# Side-chain swaps in a minibinder against a bacterial transposase-domain protein

The target was a bacterial transposase IS4-like domain-containing protein: MKPREGWSTASRSLPRKRLFPSSSPITDIIKKDRGEIYYGHKICLTTGRSNLISDCLIVKGNPADSSLTVEMLDRHDQIYGRYPLKVALDGGFASKANLKAAKARQIKDVCFAKKRGLKEEDMCRSVWMYKKLRRFRAGIESSISWLKRCFGLWRCTWKSFESFKSYVWVSVVSANLFTLARGARMANA

The starting design was an 87-residue helical minibinder: MTKEEKIKMLEYQAEPLGNFIKDDPEAVEEFLEIFLDHMNESKDLDISEEEKKEIARELREYLKEHKVTNLKDLVREILKVLLKILS

In silico complex, binder last:
């Protein structure tokens, strides 16, 4: 089995199950902030429990967040080799179709921050789980505000979509480097 | 997520950078300067001004002394320096 396409394209599929164990906490639960526009492109960030950025979806223009939900879930499977068990998403990603699609992918708990006509019992296995995931997601904005400022910096005025994507990913990798280093400092303190 | 799993994820994310960003000394140097700008932009990182200066000095000295031609190797060195100084 060849290493697949992942190293030759940024989001291409990866060697399955080589990077993470099947039940790793980062692959089990993710949260997603609303998409935001920088220089005519929408950036949607995904984080896990440890505040590491697990994915960054970059698309041209301003498609509705709800039109990106399934792609974000499928990218997680492509990158980490499985769908998450639990997801907490901004309300802009919500729709009946998106909930159905997430459940078809065996995601046990799907929390949209605004219900938008969906019932908690259809989203999550319990009201307690829905509330837990909603609180989990509520912390995302402060944890990524620094990174969003980086997206808006002068250096982000690149002339091509590929250069823009490179800058965005450099920024994401930098954020994860600092998060990892700070975690080691706290563990050793 | 274990420390090892976090490092594997970081190495995985860095691999596409080598495929999207041209591997040459100018791209490596540009990445470093963006990284250093980001470090200096945020007071939220809990990194002292002395630590920031030392990190920048070590990384710039590393690039002067070594011919780093790909971003994956730079990312690995950045992590090494961060762990050395911040741990």
């Amino acid at each position: 089995m060849k290493p697949r396409e992942g190293w030759s394209t940024a989001s291409r599929s990866l060697p399955r199950k080589r990077l993470f164990p099947s039940s790793s906490p980062i692959t089990d639960i993710i949260k997603k902030d609303r998409g935001e526009i920088y220089y005519g492109h929408k950036i949607c960030l995904t984080t896990g429990r440890s505040n590491l950025i697990s994915d960054c979806l970059i698309v041209k223009g301003n498609p509705a967040d709800s039109s990106l939900t399934v792609e974000m879930l499928d990218r997680h499977d492509q990158i980490y080799g499985r769908y998450p068990l639990k997801v907490a998403l901004d309300g802009g990603f919500a729709s009946k179709a998106n909930l159905k699609a997430a459940k078809a992918r065996q995601i046990k708990d799907v929390c949209f921050a605004k219900k938008r006509g969906l019932k908690e019992e259809d989203m999550c296995r319990s009201v307690w789980m829905y509330k837990k995931l909603r609180r989990f997601r509520a912390g995302i904005e402060s944890s990524i505000s620094w990174l969003k400022r980086c997206f808006g910096l002068w250096r982000c005025t690149w002339k091509s979509f590929e250069s823009f994507k490179s800058y965005v990913w450099v920024s994401v990798v930098s954020a994860n480097l600092f998060t990892l280093a700070r975690g080691a400092r706290m563990a050793n303190a | 997520m274990t420390k090892e799993e976090k490092i594997k994820m970081l190495e995985y994310q860095a691999e596409p950078l080598g495929n999207f960003i041209k591997d040459d000394p100018e791209a490596v140097e540009e990445f470093l300067e963006i990284f250093l700008d980001h470090m200096n932009e945020s007071k939220d990182l809990d990194i002292s001004e002395e630590e920031k200066k030392e990190i920048a000095r070590e990384l710039r000295e590393y690039l002067k002394e070594h011919k780093v031609t790909n971003l994956k190797d730079l990312v690995r060195e950045i992590l090494k320096v961060l762990l050395k100084i911040l741990s």

The site centred on a helical stretch of the target bearing the nonpolar side chains Trp169, Val170, Val173, Leu177, Phe178 and Leu180, with Lys165 and Arg185 at its ends. All structures and binding outcomes described here came from computation, not experiment.

Each step altered the working design, meaning the best one so far, and was compared with it.

## Step 1: S87Y

The binder's terminal Ser87 grazed target Ala184, Arg185 and Asn188. With tyrosine there, predicted affinity decreased. The ring lay against target Ala181, Ala184 and Arg185, but the binder shifted, perhaps to accommodate the extra bulk.

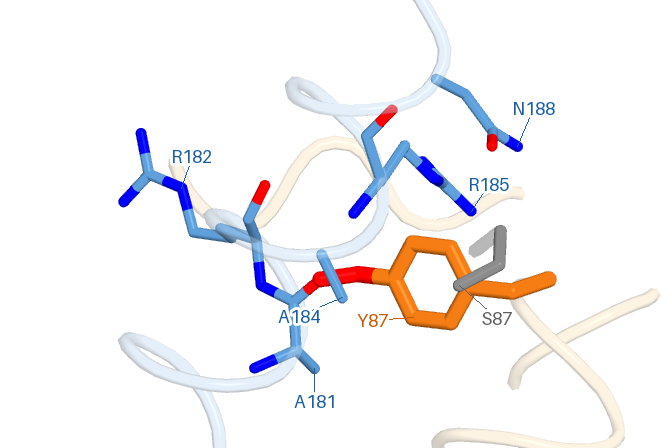
S87Y beside target Ala181, Ala184 and Arg185, with the old side chain gray, the new one orange and target residues blue. In every panel, a dashed line is a polar contact in that particular model; the description keeps to bonds found in a majority of the models.

## Step 2: L79Y

Leu79, in binder helix 4, rested on target Leu177 and Leu180. Tyrosine increased predicted affinity, and the swap entered the working design. The ring met the same leucines and may have covered them more fully. Elsewhere, binder Phe20 reached target Lys165.

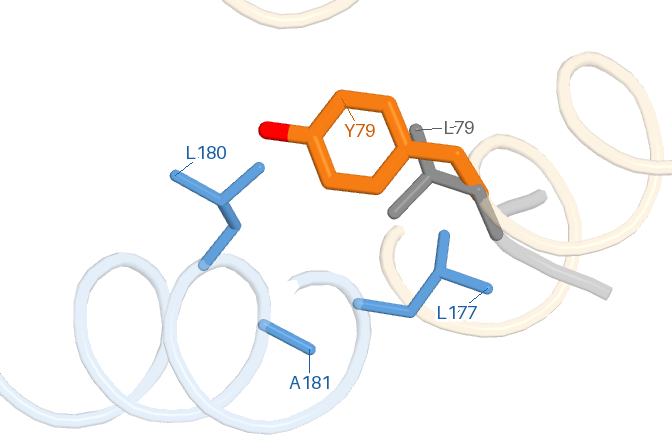
L79Y with target Leu177, Leu180 and Ala181.

## Step 3: I34W

Ile34, in binder helix 2, touched target Tyr167 and Val170. Tryptophan was expected to reduce affinity greatly. It kept both partners, but binder Phe31 lost target Val173 and binder Phe35 lost target Leu177, suggesting that the large indole disturbed its neighbours' packing.

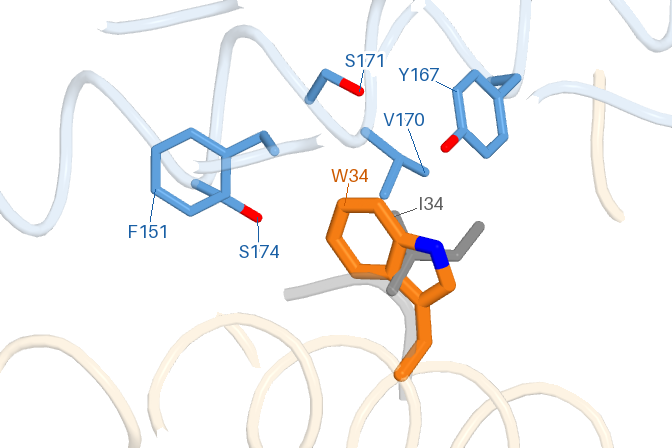
I34W with target Phe151, Tyr167 and Val170.

## Step 4: Q13W, N19M and F20Q

In binder helix 1, Gln13 hydrogen-bonded to target Asn176 and the Ile53 backbone and touched Trp169. Binder Asn19 and Phe20 met target Trp7 and Lys165, respectively. Together, the swaps sharply decreased predicted affinity.

In a shifted pose, binder Trp13 touched target Ser54 and hydrogen-bonded to Tyr80. Binder Met19 reached target Trp169, while binder Gln20 had no lasting partner. Losing the original hydrogen bonds was a plausible cost, though it was not tested alone.

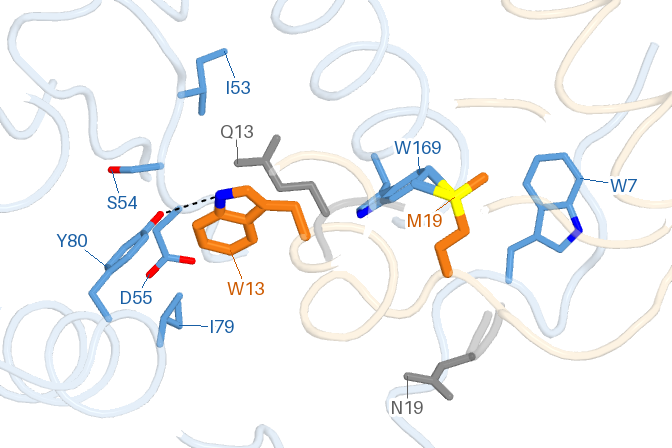
Q13W and N19M with target Ile53, Ser54, Tyr80 and Trp169.

## Step 5: F35L

Phe35, in binder helix 2, spanned target Ser174, Leu177 and Phe178. Predicted affinity decreased with leucine, which retained Ser174 and Phe178 but missed Leu177. The patch apparently needed the ring's reach as well as its nonpolar character.

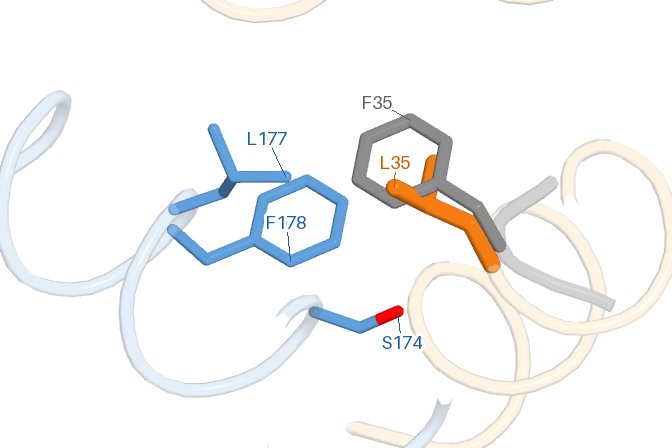
F35L with target Ser174, Leu177 and Phe178.

## Step 6: F31D

One turn earlier, binder Phe31 covered target Val170 and Val173. Aspartate was expected to reduce affinity. It touched only Val170, and the binder moved. A short, charged side chain probably paid to shed water beside valines that offered no hydrogen bonds in return.

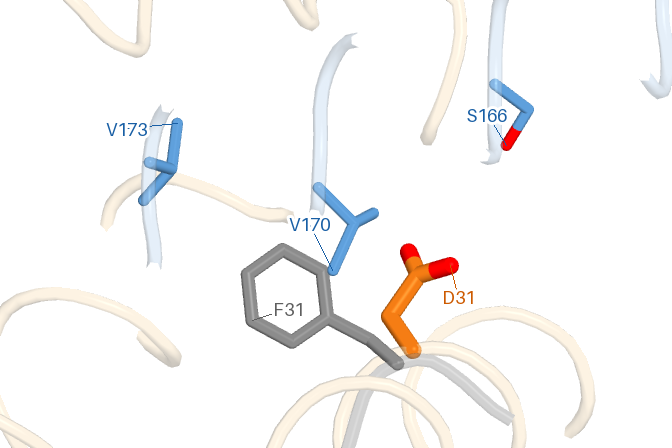
F31D with target Ser166, Val170 and Val173.

## Step 7: M1H

The binder's first residue, Met1, leaned on target Pro25. Histidine left predicted affinity essentially unchanged and was not adopted. It made no persistent contact, so this terminal interaction seemed to contribute little.

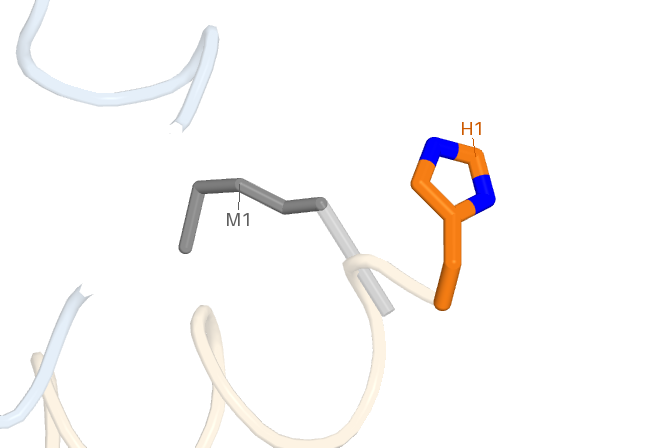
M1H with the old binder overlaid on the new pose and no target residue near enough to draw.

## Step 8: M9A, E15D and E41A

Met9, in binder helix 1, contacted target Phe20, Ile26 and Asn176. Binder Glu15 had no regular partner, and Glu41 in helix 2 brushed target Leu153. The combination decreased predicted affinity.

The pose changed, and binder Ala9 kept only target Ile26. Binder Asp15 remained unengaged, while Ala41 skimmed target Arg155. Lost packing at position 9 was a likely contributor, although the swaps could not be separated.

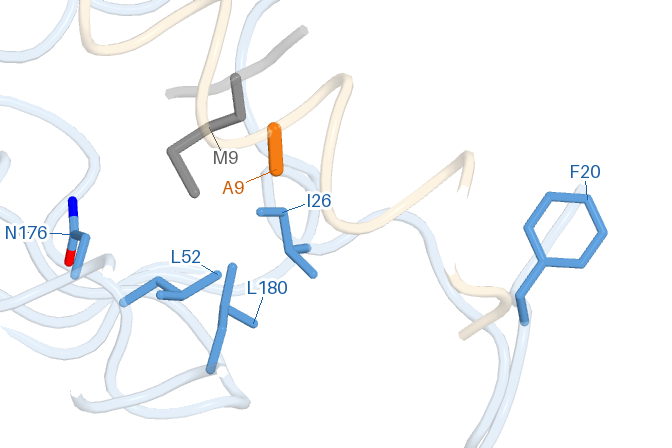
M9A with target Phe20, Ile26 and Asn176.

## Step 9: E5I, I34T and H38R

Binder Glu5 touched target Pro21, and binder Ile34 touched target Tyr167 and Val170. His38, in binder helix 2, sat among target Trp146, Cys150 and Tyr167 and hydrogen-bonded to Ser171. Predicted affinity decreased steeply after these swaps.

Binder Ile5 lost contact, and Thr34 retained only target Val170. Binder Arg38 met target Phe151 and Tyr167 and kept the Ser171 bond. The pose shifted, suggesting that preserving a hydrogen bond could not offset a poorer overall fit.

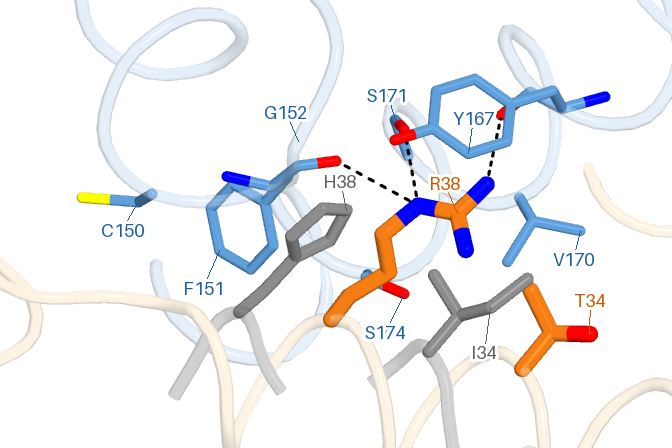
H38R and I34T with target Phe151, Tyr167, Val170 and Ser171.

## Step 10: L17P

Leu17, in binder helix 1, lay against target Ser166, Trp169 and Val170. With proline, predicted affinity stayed about the same, and the working design kept leucine. Proline had no sustained target contact and usually strains helices, so the contacts did not explain this tolerance.

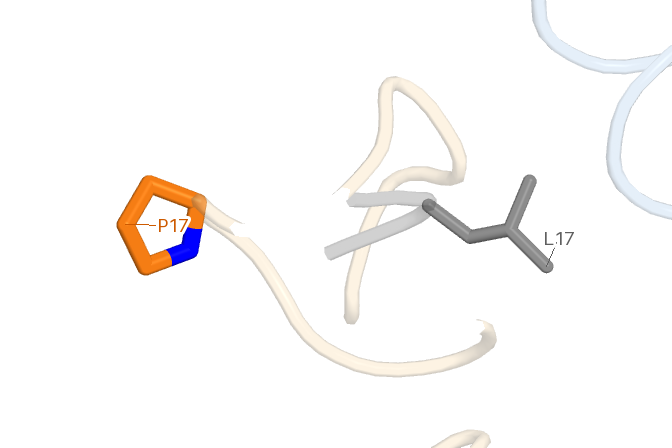
L17P with the old binder superimposed on the new pose and no target residue within drawing range.

## Step 11: K6V, I47P and L82M

Binder Lys6 touched target Leu180, binder loop residue Ile47 touched target Phe178, and Leu82 in binder helix 4 met target Leu177 and Ala181. These swaps were expected to reduce affinity substantially.

The binder moved, with its Val6 still on target Leu180 and its Pro47 only grazing target Arg185. Binder Met82 kept target Ala181 but traded Leu177 for Phe178. A stiffened loop or altered packing could have been responsible.

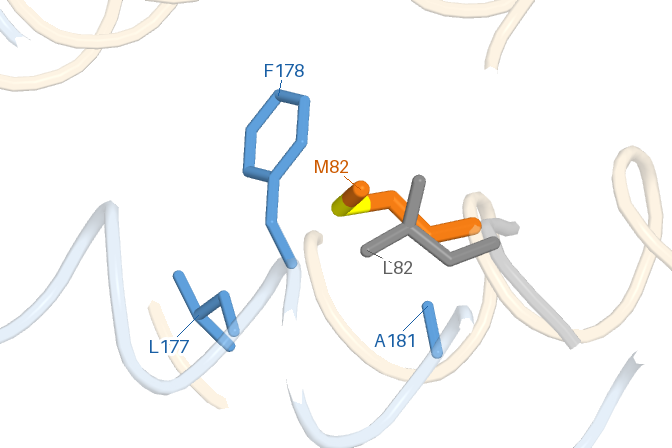
L82M with target Leu177, Phe178 and Ala181.

## Step 12: M1Y, L17F and L86I

Binder Met1 touched target Pro25, and binder Leu17 touched target Ser166, Trp169 and Val170. Leu86, in binder helix 4, held target Arg185 through packing and a backbone hydrogen bond. Predicted affinity decreased when all three were swapped.

Binder Tyr1 added target Ile26, and binder Phe17 kept leucine's partners. Binder Ile86 retained the hydrogen bond but leaned on target Ala181 instead. The pose shifted, and the contacts pointed to no single cause.

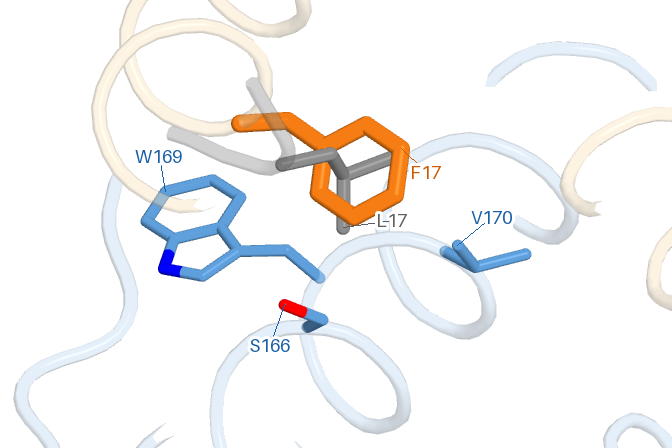
L17F with target Ser166, Trp169 and Val170.

## Step 13: F31Y

This swap added a hydroxyl to binder Phe31, the ring over target Val170 and Val173. It decreased predicted affinity. Like aspartate, tyrosine kept only Val170, suggesting that these valines favored a wholly nonpolar partner.

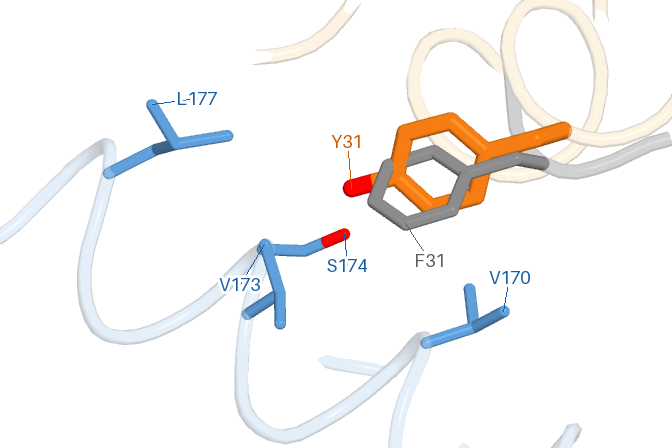
F31Y with target Val170, Val173 and Ser174.

## Step 14: K8R, E41L and I78V

Binder Lys8 and Glu41 made glancing contact with target Leu19 and Leu153, respectively, while Ile78 in binder helix 4 rested on target Leu177. The trio of swaps was expected to reduce affinity.

Binder Arg8 and Val78 kept the same partners, and Leu41 brushed target Arg155. The smaller valine may have packed less snugly, but the contacts offered no clear explanation.

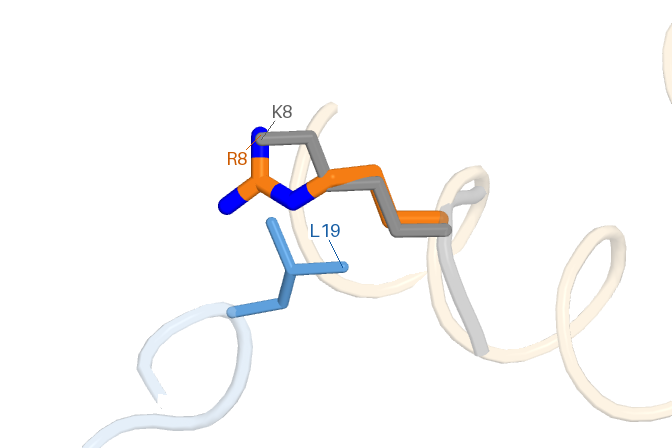
K8R beside target Leu19.

## Step 15: K6Q, F20Y and E41D

Binder Lys6 and Phe20 lay against target Leu180 and Lys165, respectively, and binder Glu41 skimmed target Leu153. With these swaps, predicted affinity decreased.

Binder Gln6 retained its partner, while Tyr20 left target Lys165 for faint contacts with Glu162 and Ser166. Binder Asp41 formed a salt bridge with target Arg155. Such charge pairs compete with water, and this one may have gained too little to offset the other changes.

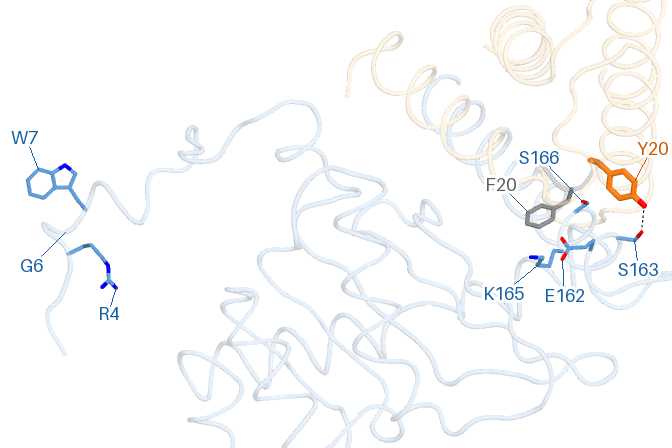
F20Y with target Glu162, Lys165 and Ser166.

## Step 16: M9F, Y12I and P16L

Along binder helix 1, Met9 touched target Phe20, Ile26 and Asn176. Binder Tyr12 met target Trp7 and Ile79, and binder Pro16 also met Trp7. Predicted affinity increased, and all three swaps joined the working design.

Binder Phe9 contacted target Ile26, Leu52, Tyr80 and Asn176. Binder Ile12 reached target Arg16, Phe20 and Tyr80, while binder Leu16 bridged target Ile79 and Trp169. Broader nonpolar packing and removal of a helical proline may both have helped, but no swap could be credited alone.

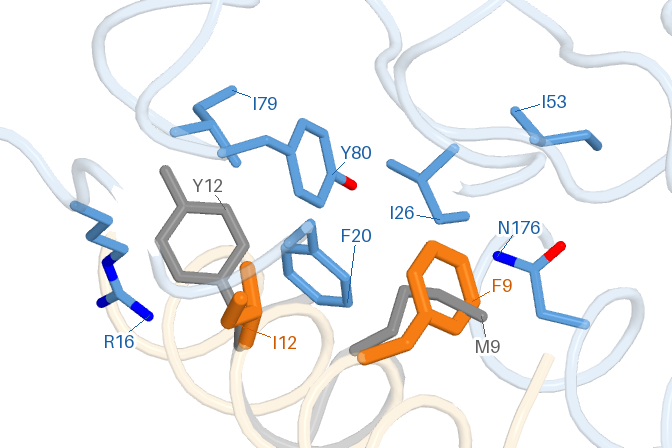
M9F and Y12I with target Arg16, Phe20, Ile26, Tyr80 and Asn176.

## The design with M9F, Y12I, P16L and L79Y

The best design carried these four swaps, had a confidently modelled interface and far exceeded the start in predicted affinity.

Its sequence was: MTKEEKIKFLEIQAELLGNFIKDDPEAVEEFLEIFLDHMNESKDLDISEEEKKEIARELREYLKEHKVTNLKDLVREIYKVLLKILS

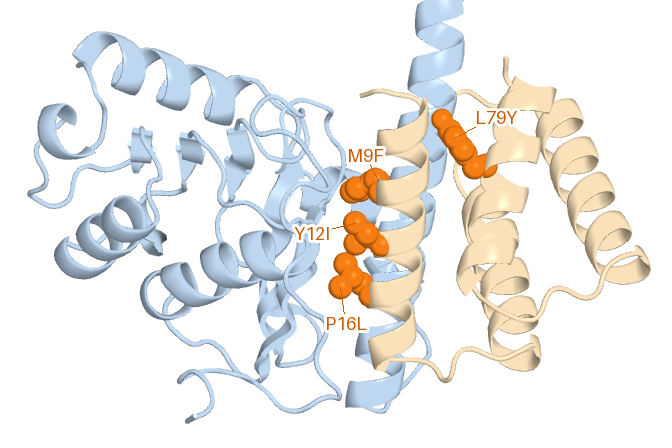
The final complex, with the target pale blue, the binder pale orange and side chains changed from the start as orange spheres.

## What the predictions favored

The predictions favored nonpolar coverage of the target surface from Trp169 to Ala181. In binder helix 2, this meant phenylalanine at positions 31 and 35 and a medium-sized isoleucine at 34. In helix 4, tyrosine was preferred to leucine at 79, alongside the retained Ile78 and Leu82.

Binder helix 1 fared best with hydrophobic Phe9, Ile12 and Leu16 as a set. Binder Gln13 and His38 supplied hydrogen bonds to target Asn176 and Ser171, respectively, and appeared worth keeping, although they were changed only in combinations.

The swaps to avoid in the binder were added polarity at 31, a bulky tryptophan at 34 and a smaller side chain at 35. Extra contacts at the periphery, whether from a terminal tyrosine or a salt bridge at 41, did not ensure higher predicted affinity.